A methionine sits on one helix of this site on bacterial methionine synthase, with nonpolar neighbours, glutamates nearby and a loop rich in aspartate farther along. Facing it is a 68-residue, two-helix minibinder. All structures and binding effects here are model predictions, with no assay behind them.

Target sequence: MPSEDQRAELIARVANLEENIVLDLVKRRLADGADPLKIIEECQEGMRQVGLRYEQGEYYLAGLIMAGEIFREVTEIVQPLLEHRIKQQSSGRVLLGTVQGDIHDMGKNMLAMLLSCYGFTVSDLGVDVAPSEFAKQAIAVKPDIVGLSALLMSAHETIRETVTVLRAEANRTGTKFSIIIGGGQIDDQVRANTGADYYGADAMTGVRLCQRLMMERK

Starting binder: MSEKEEKNIRMMKYLARYLRDSIERLIGVYIAKKESGDASEEQLEQIKEQIKEYIEMLAEPLRYLEEH

Predicted complex (target, then binder):
């Protein structure tokens, strides 16, 4: 009864980016004995609605940034109460980075923020990432998907080098992941020449590709 | 101040912080590349152009915050 109203309210307040109200609601519900896992689940549903509003043109970059901050703040409140009980129903694990010699990151950061909205766990290596660092982190993180970002045409050879190193390391260690490339100037011919599995033309296409790949692993 | 206005102020603060942090990181990349000699002059120029783009994007949130 009250809990169903409270659930709907928390979801709506997150989706509306009402930071102070969200934090107040979370703190009050926890003080009243609410299950911390339920609170995280509800905030994640609110985040998903932010992602949809971004897709519909209602929200833009600033909205995604604010949503991420709100979710971070909620997690800081709730995480200590969960101890070891987080069995995240993760949509999947994604390792992202902009390849060596390239420093453009807005498209990658947009993809990372949207993936987080849709429940993915994202490990972001930043920009100018060496092929060996991608491979090292792929082994340590054990992602389902590795995303390589590049805007410069001159970075296409570096993508190929990085894919080659990732494939070699995956073969040696028995690690399995899909390799996606994205950014300006990338099409299916670049994908084929570099040896990547897939390409995404923009952040939303990248999210849908990641969702599809995770569904296909069943 | 309306609740919508307060939300917009917070949103613009977060956008400004994001842009500031991005600029700071790119300056760090520029300095490191310059010191190591690992980047061509063209690559160094591209880093400066990206920094310039982020600085130009700061104009909107900063103007909004000044007006509110």
């Amino acid at each position: 009864m009250p809990s169903e109203d409270q659930r709907a309210e928390l979801i709506a307040r997150v989706a509306n980016l009402e930071e102070n109200i969200v934090l107040d609601l979370v703190k009050r519900r926890l003080a009243d004995g609410a299950d911390p896992l339920k609170i995280i689940e509800e905030c994640q549903e609110g985040m998903r609605q932010v992602g949809l509003r971004y897709e519909q043109g209602e929200y833009y970059l600033a909205g995604l940034i604010m949503a991420g901050e709100i979710f971070r703040e909620v997690t800081e409140i709730v995480q200590p109460l969960l101890e070891h009980r987080i069995k995240q129903q993760s949509s999947g694990r994604v390792l992202l980075g902009t390849v060596q010699g390239d420093i453009h990151d807005m498209g990658k950061n947009m993809l990372a923020m949207l993936l987080s909205c849709y429940g993915f766990t994202v490990s972001d290596l930043g920009v100018d990432v060496a092929p060996s660092e991608f491979a090292k982190q792929a082994i340590a993180v054990k992602p389902d998907i590795v995303g390589l970002s590049a805007l410069l045409m001159s970075a296409h050879e570096t993508i190929r080098e990085t894919v080659t190193v990732l494939r070699a390391e995956a073969n040696r260690t028995g690690t399995k992941f899909s390799i996606i490339i994205g950014g300006g100037q990338i099409d299916d011919q670049v994908r084929a020449n570099t040896g990547a599995d897939y390409y995404g033309a923009d952040a939303m296409t990248g999210v849908r590709l990641c969702q599809r790949l995770m569904m296909e692993r069943k | 101040m309306s609740e919508k206005e307060e939300k917009n102020i917070r949103m613009m603060k977060y956008l400004a912080r994001y842009l500031r942090d991005s600029i700071e990181r790119l300056i760090g990349v520029y300095i490191a590349k310059k010191e190591s000699g690992d980047a061509s002059e063209e690559q160094l120029e591209q880093i400066k152009e990206q920094i310039k783009e982020y600085i130009e994007m700061l104009a909107e949130p900063l103007r909004y915050l000044e007006e509110h």

Each mutant is made from, and compared with, the template: the best binder so far. Mutations always fall on the binder, and the partners they touch belong to the target.

## Mutant 1: M11I

Binder Met11 rests against target Ala62, Gly63 and Met66. Can isoleucine stand in?

Result: M11I ranks far worse, and cannot be placed on the target with confidence. A side chain branching near the backbone may fit poorly where flexible methionine lies.

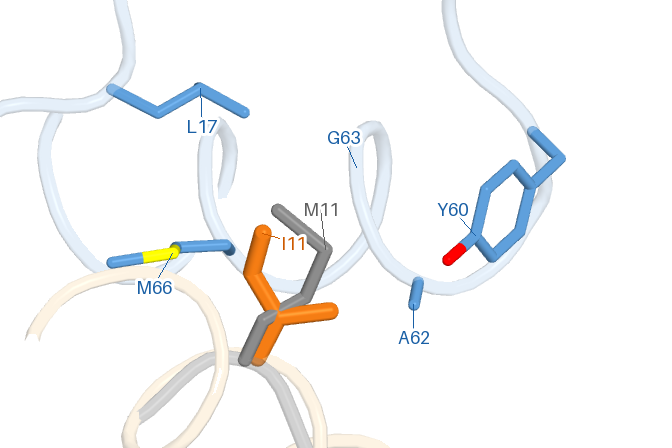
M11I overlaid on the template's pose near target Ala62, Gly63 and Met66, with the old side chain gray, the new orange and the target blue. Each close-up shows one of several predicted models, with close polar atoms joined by dashes; the discussion ignores those that don't recur across predictions.

## Mutant 2: Y14L

Binder Tyr14 hydrogen-bonds to target Glu19 and lies against Met66 and Glu69. What does Y14L do?

Result: It ranks better and becomes the template. Leucine gives up Glu19 but keeps the other partners, while binder Arg10 gains Met66 and a salt bridge to Glu69. The smaller residue probably makes room for that arginine.

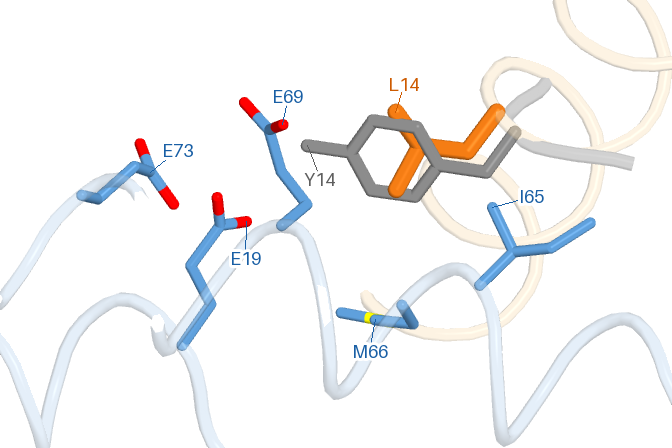
Y14L beside target Glu19, Met66 and Glu69.

## Mutant 3: I47L and Y54L

Binder Ile47 touches target Ile103, while Tyr54 meets Met106 and hydrogen-bonds to Asp105. What if both become leucine?

Result: The pair is predicted to diminish binding. Both nonpolar contacts survive, so the lost Asp105 bond is the likeliest cause, though neither mutation is tested alone.

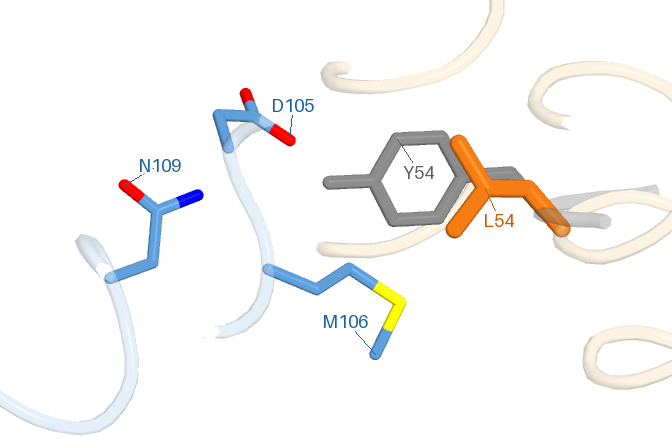
Y54L beside target Asp105 and Met106.

## Mutant 4: E3A and Q43F

Binder Glu3 has no steady partner, and Gln43 only grazes target Gly101. How do E3A and Q43F fare?

Result: The mutant ranks better, and both mutations are kept. Phe43 settles against target Gly101, Ile103 and Asp128. Ala3 stays unengaged, so the ring covering this loop region probably explains the gain.

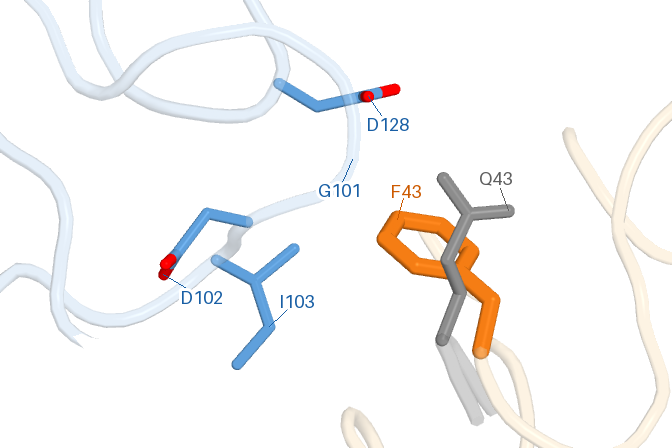
Q43F with target Gly101, Ile103 and Asp128.

## Mutant 5: L14K and K33H

Binder Leu14 touches target Met66 and Glu69, and Lys33 forms a salt bridge with Asp128. What follows from L14K with K33H?

Result: Predicted binding diminishes sharply. Lys14 pairs with target Glu19, but binder Arg10 loses its bridge to Glu69, and His33 offers Asp128 only a hydrogen bond. The new charge pair apparently cannot repay these losses.

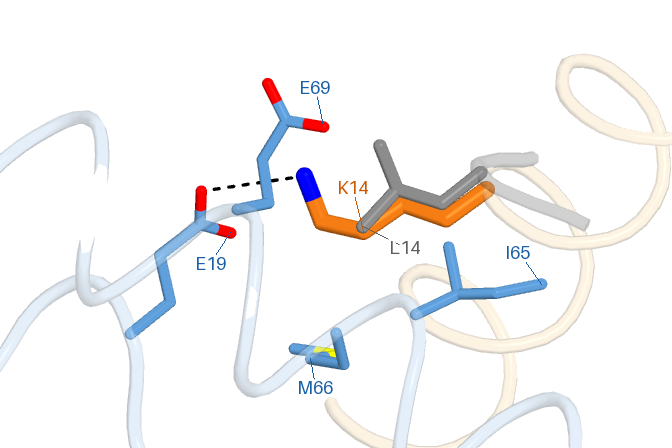
L14K among target Glu19, Met66 and Glu69.

## Mutant 6: L14A and F43Y

Binder Leu14 covers target Met66 and Glu69; Phe43 covers Gly101, Ile103 and Asp128. What about trimming one (L14A) and giving the other a hydroxyl (F43Y)?

Result: This ranks far worse, despite a hydrogen bond from Tyr43 to Asp128. Binder Ala14 and Arg10 both lose Glu69, suggesting alanine is too small, although F43Y may share the blame.

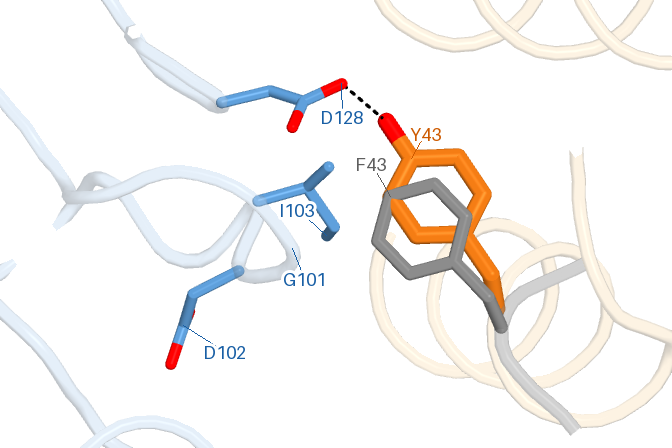
F43Y near target Ile103 and Asp128.

## Mutant 7: M11E, L14Y, Q46D and Q50G

Binder Met11 touches target Ala62 and Met66, Leu14 touches Met66 and Glu69, and Gln46 and Gln50 share Ile103. What happens when all four change?

Result: The mutant ranks worse. Glu11 loses Ala62, Tyr14 regains Glu19 while binder Arg10 loses Glu69, and Asp46 and Gly50 merely brush Ile103. Placing a charge on the nonpolar Met66 patch is one plausible cost among several.

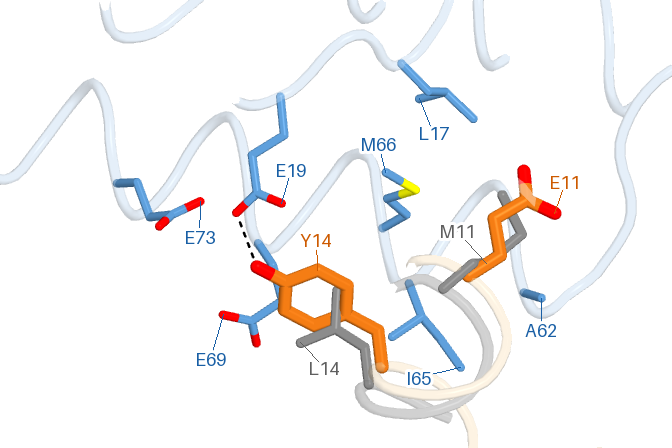
L14Y and M11E with target Glu19, Ala62, Met66 and Glu69.

## Mutant 8: L19Y and V29L

Neither Leu19 nor Val29 of the binder holds a steady target contact. Do the larger residues of L19Y and V29L matter?

Result: Together they are predicted to boost binding, and both join the template. Tyr19 and its neighbour Tyr18 now reach target Leu61, while Leu29 skims Ile103, Val127 and Asp128. Broader nonpolar coverage is the likely benefit.

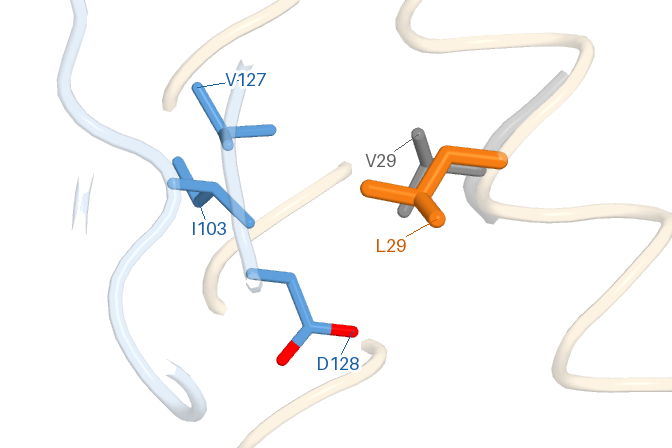
V29L near target Ile103, Val127 and Asp128.

## Mutant 9: L15F

Binder Leu15 sits against target Leu61 and Ala62. How does a ring do there?

Result: L15F ranks worse. Phe15 adds target Ile65, but binder Tyr18 and Tyr19 leave Leu61, and Tyr19 picks up Met106 as binder Met57 loses it. The extra bulk seems to displace its neighbours.

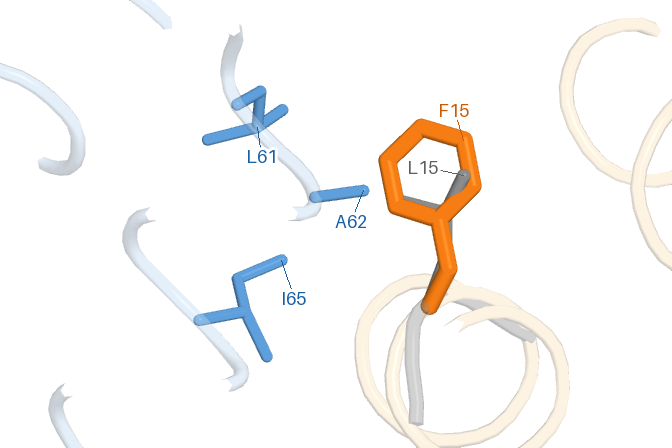
L15F against target Leu61, Ala62 and Ile65.

## Mutant 10: S22K and H68N

Binder Ser22 and the terminal His68 lack steady partners. What do S22K and H68N change?

Result: The ranking is about the same, so the template stays. Lys22 forms a salt bridge with target Asp105, and Asn68 remains free.

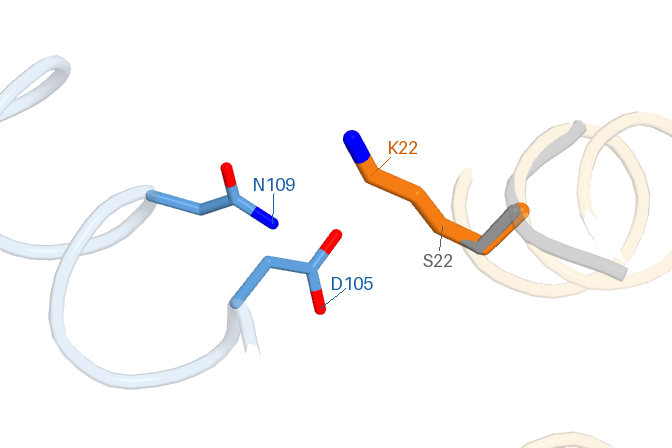
S22K beside target Asp105 and Asn109.

## Mutant 11: Y19D and Y54H

Binder Tyr19 touches target Leu61, and Tyr54 engages Asp105 and Met106. Can the smaller polar residues of Y19D and Y54H serve?

Result: Predicted binding diminishes. Asp19 loses Leu61, and His54 scarcely reaches Asp105 or Met106. Either position, or both, may need tyrosine's reach.

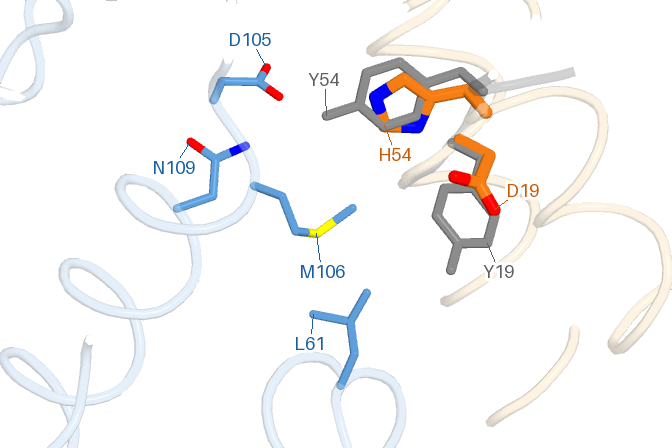
Y54H and Y19D with target Leu61, Asp105 and Met106.

## Mutant 12: S22K

What does S22K do alone, at a binder position with no steady contact?

Result: Predicted binding is again essentially unchanged. The bridge to target Asp105 returns, but perhaps only offsets the cost of stripping water from both charges.

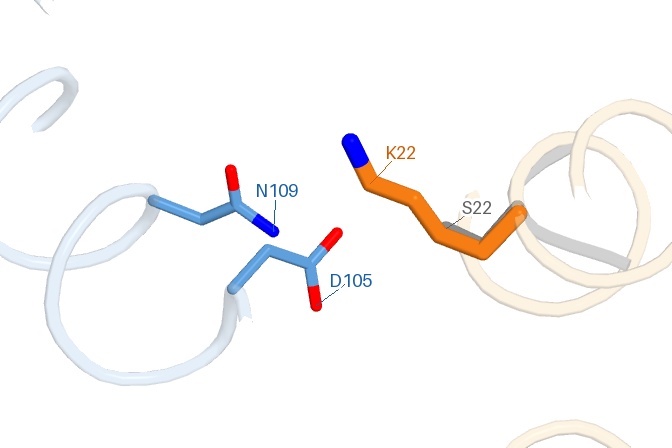
S22K facing target Asp105 and Asn109.

## Mutant 13: K7L and M11F

Binder Lys7 hydrogen-bonds to the backbone of target Asn16 and touches Leu17 and Met66; Met11 meets Ala62 and Met66. How do K7L and M11F compare?

Result: They rank far worse. Leu7 loses the bond and only grazes Leu17. Phe11 keeps methionine's partners and adds Leu17, but binder Leu14 slips off Glu69. The lost anchor, crowding by the ring, or both could be responsible.

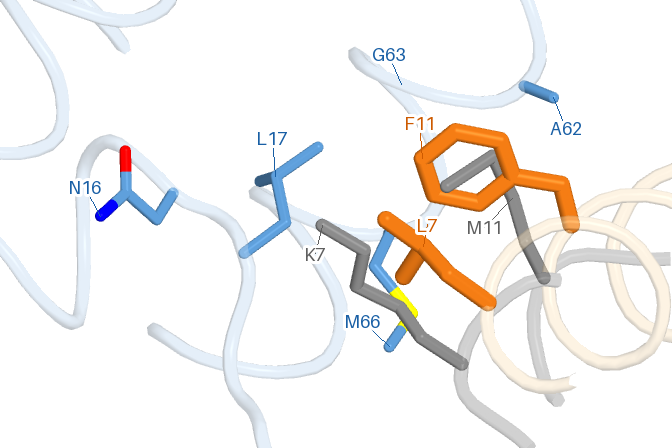
M11F and K7L near target Asn16, Leu17, Ala62 and Met66.

## Mutant 14: R10Y, Y19H, F43Y and Y54I

Binder Arg10 bridges target Glu19 and Glu69, Tyr19 meets Leu61, Phe43 covers the Ile103 loop, and Tyr54 holds Asp105 and Met106. What comes of replacing them together?

Result: The combination is predicted to diminish binding greatly. Tyr10 trades the salt bridges for a hydrogen bond to Glu19, His19 hardly reaches Leu61, and Ile54 disengages. These losses probably outweigh Tyr43's new bond to Asp128.

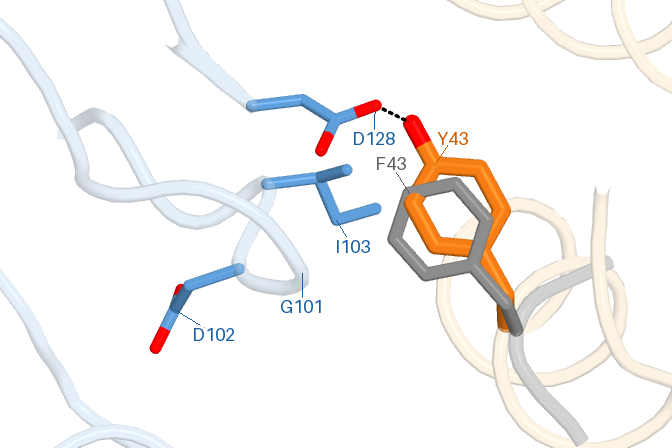
F43Y beside target Gly101, Ile103 and Asp128.

## Mutant 15: Q46D

Binder Gln46 hydrogen-bonds to the backbone of target Gly101 and Ile103, and touches His104. What does the shorter aspartate do?

Result: Q46D ranks about level and is not kept. Asp46 only brushes Ile103 and Leu152; the contacts do not explain why this costs so little.

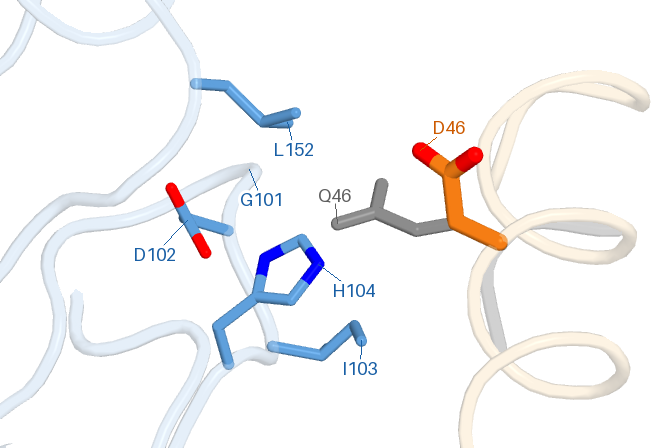
Q46D with target Gly101, Ile103, His104 and Leu152.

## Mutant 16: N8Q, G28N, I31A and Q50G

Binder Asn8, Gly28 and Ile31 have no steady partners, while Gln50 leans on target Ile103. How does changing all four play out?

Result: The mutant ranks better and becomes the template. Gln8, Asn28 and Ala31 stay unengaged, and Gly50 nearly loses Ile103, which binder Leu26 now touches. The helices may settle differently around the loop, but no single mutation can be credited.

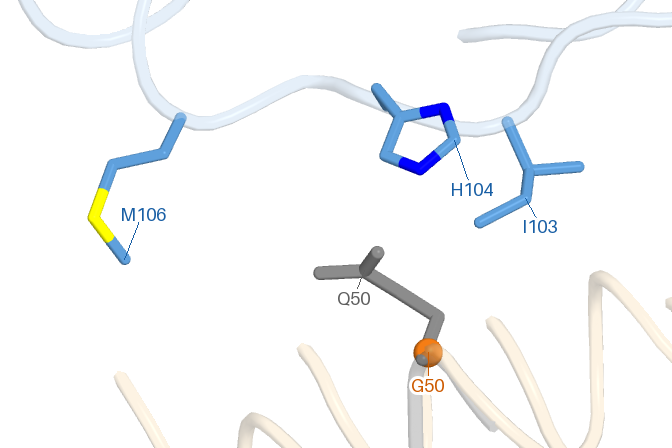
Q50G near target Ile103, His104 and Met106.

## Mutant 17: F43W

Binder Phe43 lies on target Gly101, Ile103 and Asp128. What does a larger ring bring?

Result: F43W ranks worse. Trp43 adds target Asp102, but binder Leu26 loses Ile103 and Gln46 no longer rests against His104. Tryptophan may be too bulky to share this loop.

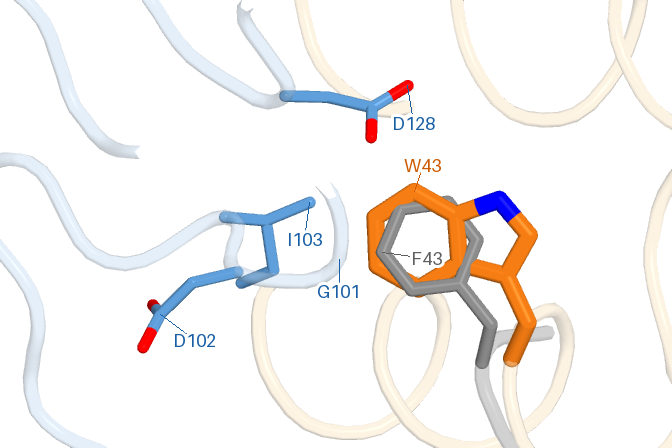
F43W against target Gly101, Asp102, Ile103 and Asp128.

## What this target wants

The best design is mutant 16, carrying E3A, N8Q, Y14L, L19Y, G28N, V29L, I31A, Q43F and Q50G. It ranks far better than the start, with a confidently predicted interface.

Final binder: MSAKEEKQIRMMKLLARYYRDSIERLINLYAAKKESGDASEEFLEQIKEGIKEYIEMLAEPLRYLEEH

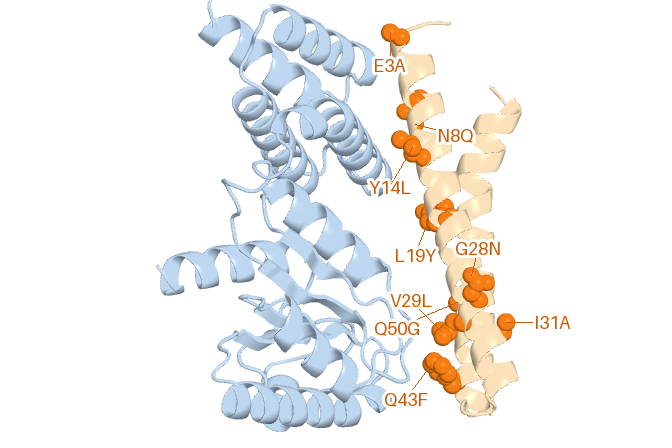
The final complex, with the target pale blue, the binder pale orange and side chains that differ from the start as orange spheres.

Around target Leu61, Ala62 and Met66, the predictions favor medium-sized nonpolar side chains: binder Met11, Leu14 and Leu15, edged by Tyr18 and Tyr19. Long basic residues border this patch, with binder Lys7 bonding to the target's Asn16 backbone, Arg10 pairing with Glu19 and Glu69, and Arg17 with Glu69.

Around the target's Ile103 loop, they favor binder Phe43 and Leu26 as nonpolar cover, Lys33 opposite Asp128, and Tyr54 reaching Asp105 while sharing Met106 with binder Met57. Several of these preferences rest on combined mutations.

The predictions argue against isoleucine at binder position 11, bulkier rings at 14, 15 and 43, and, less certainly, charges at 11, 14 or 19 or shorter residues at 14 and 54. An added salt bridge or hydrogen bond is no guarantee of a gain, and a new contact tends to be favored when its neighbours can keep theirs.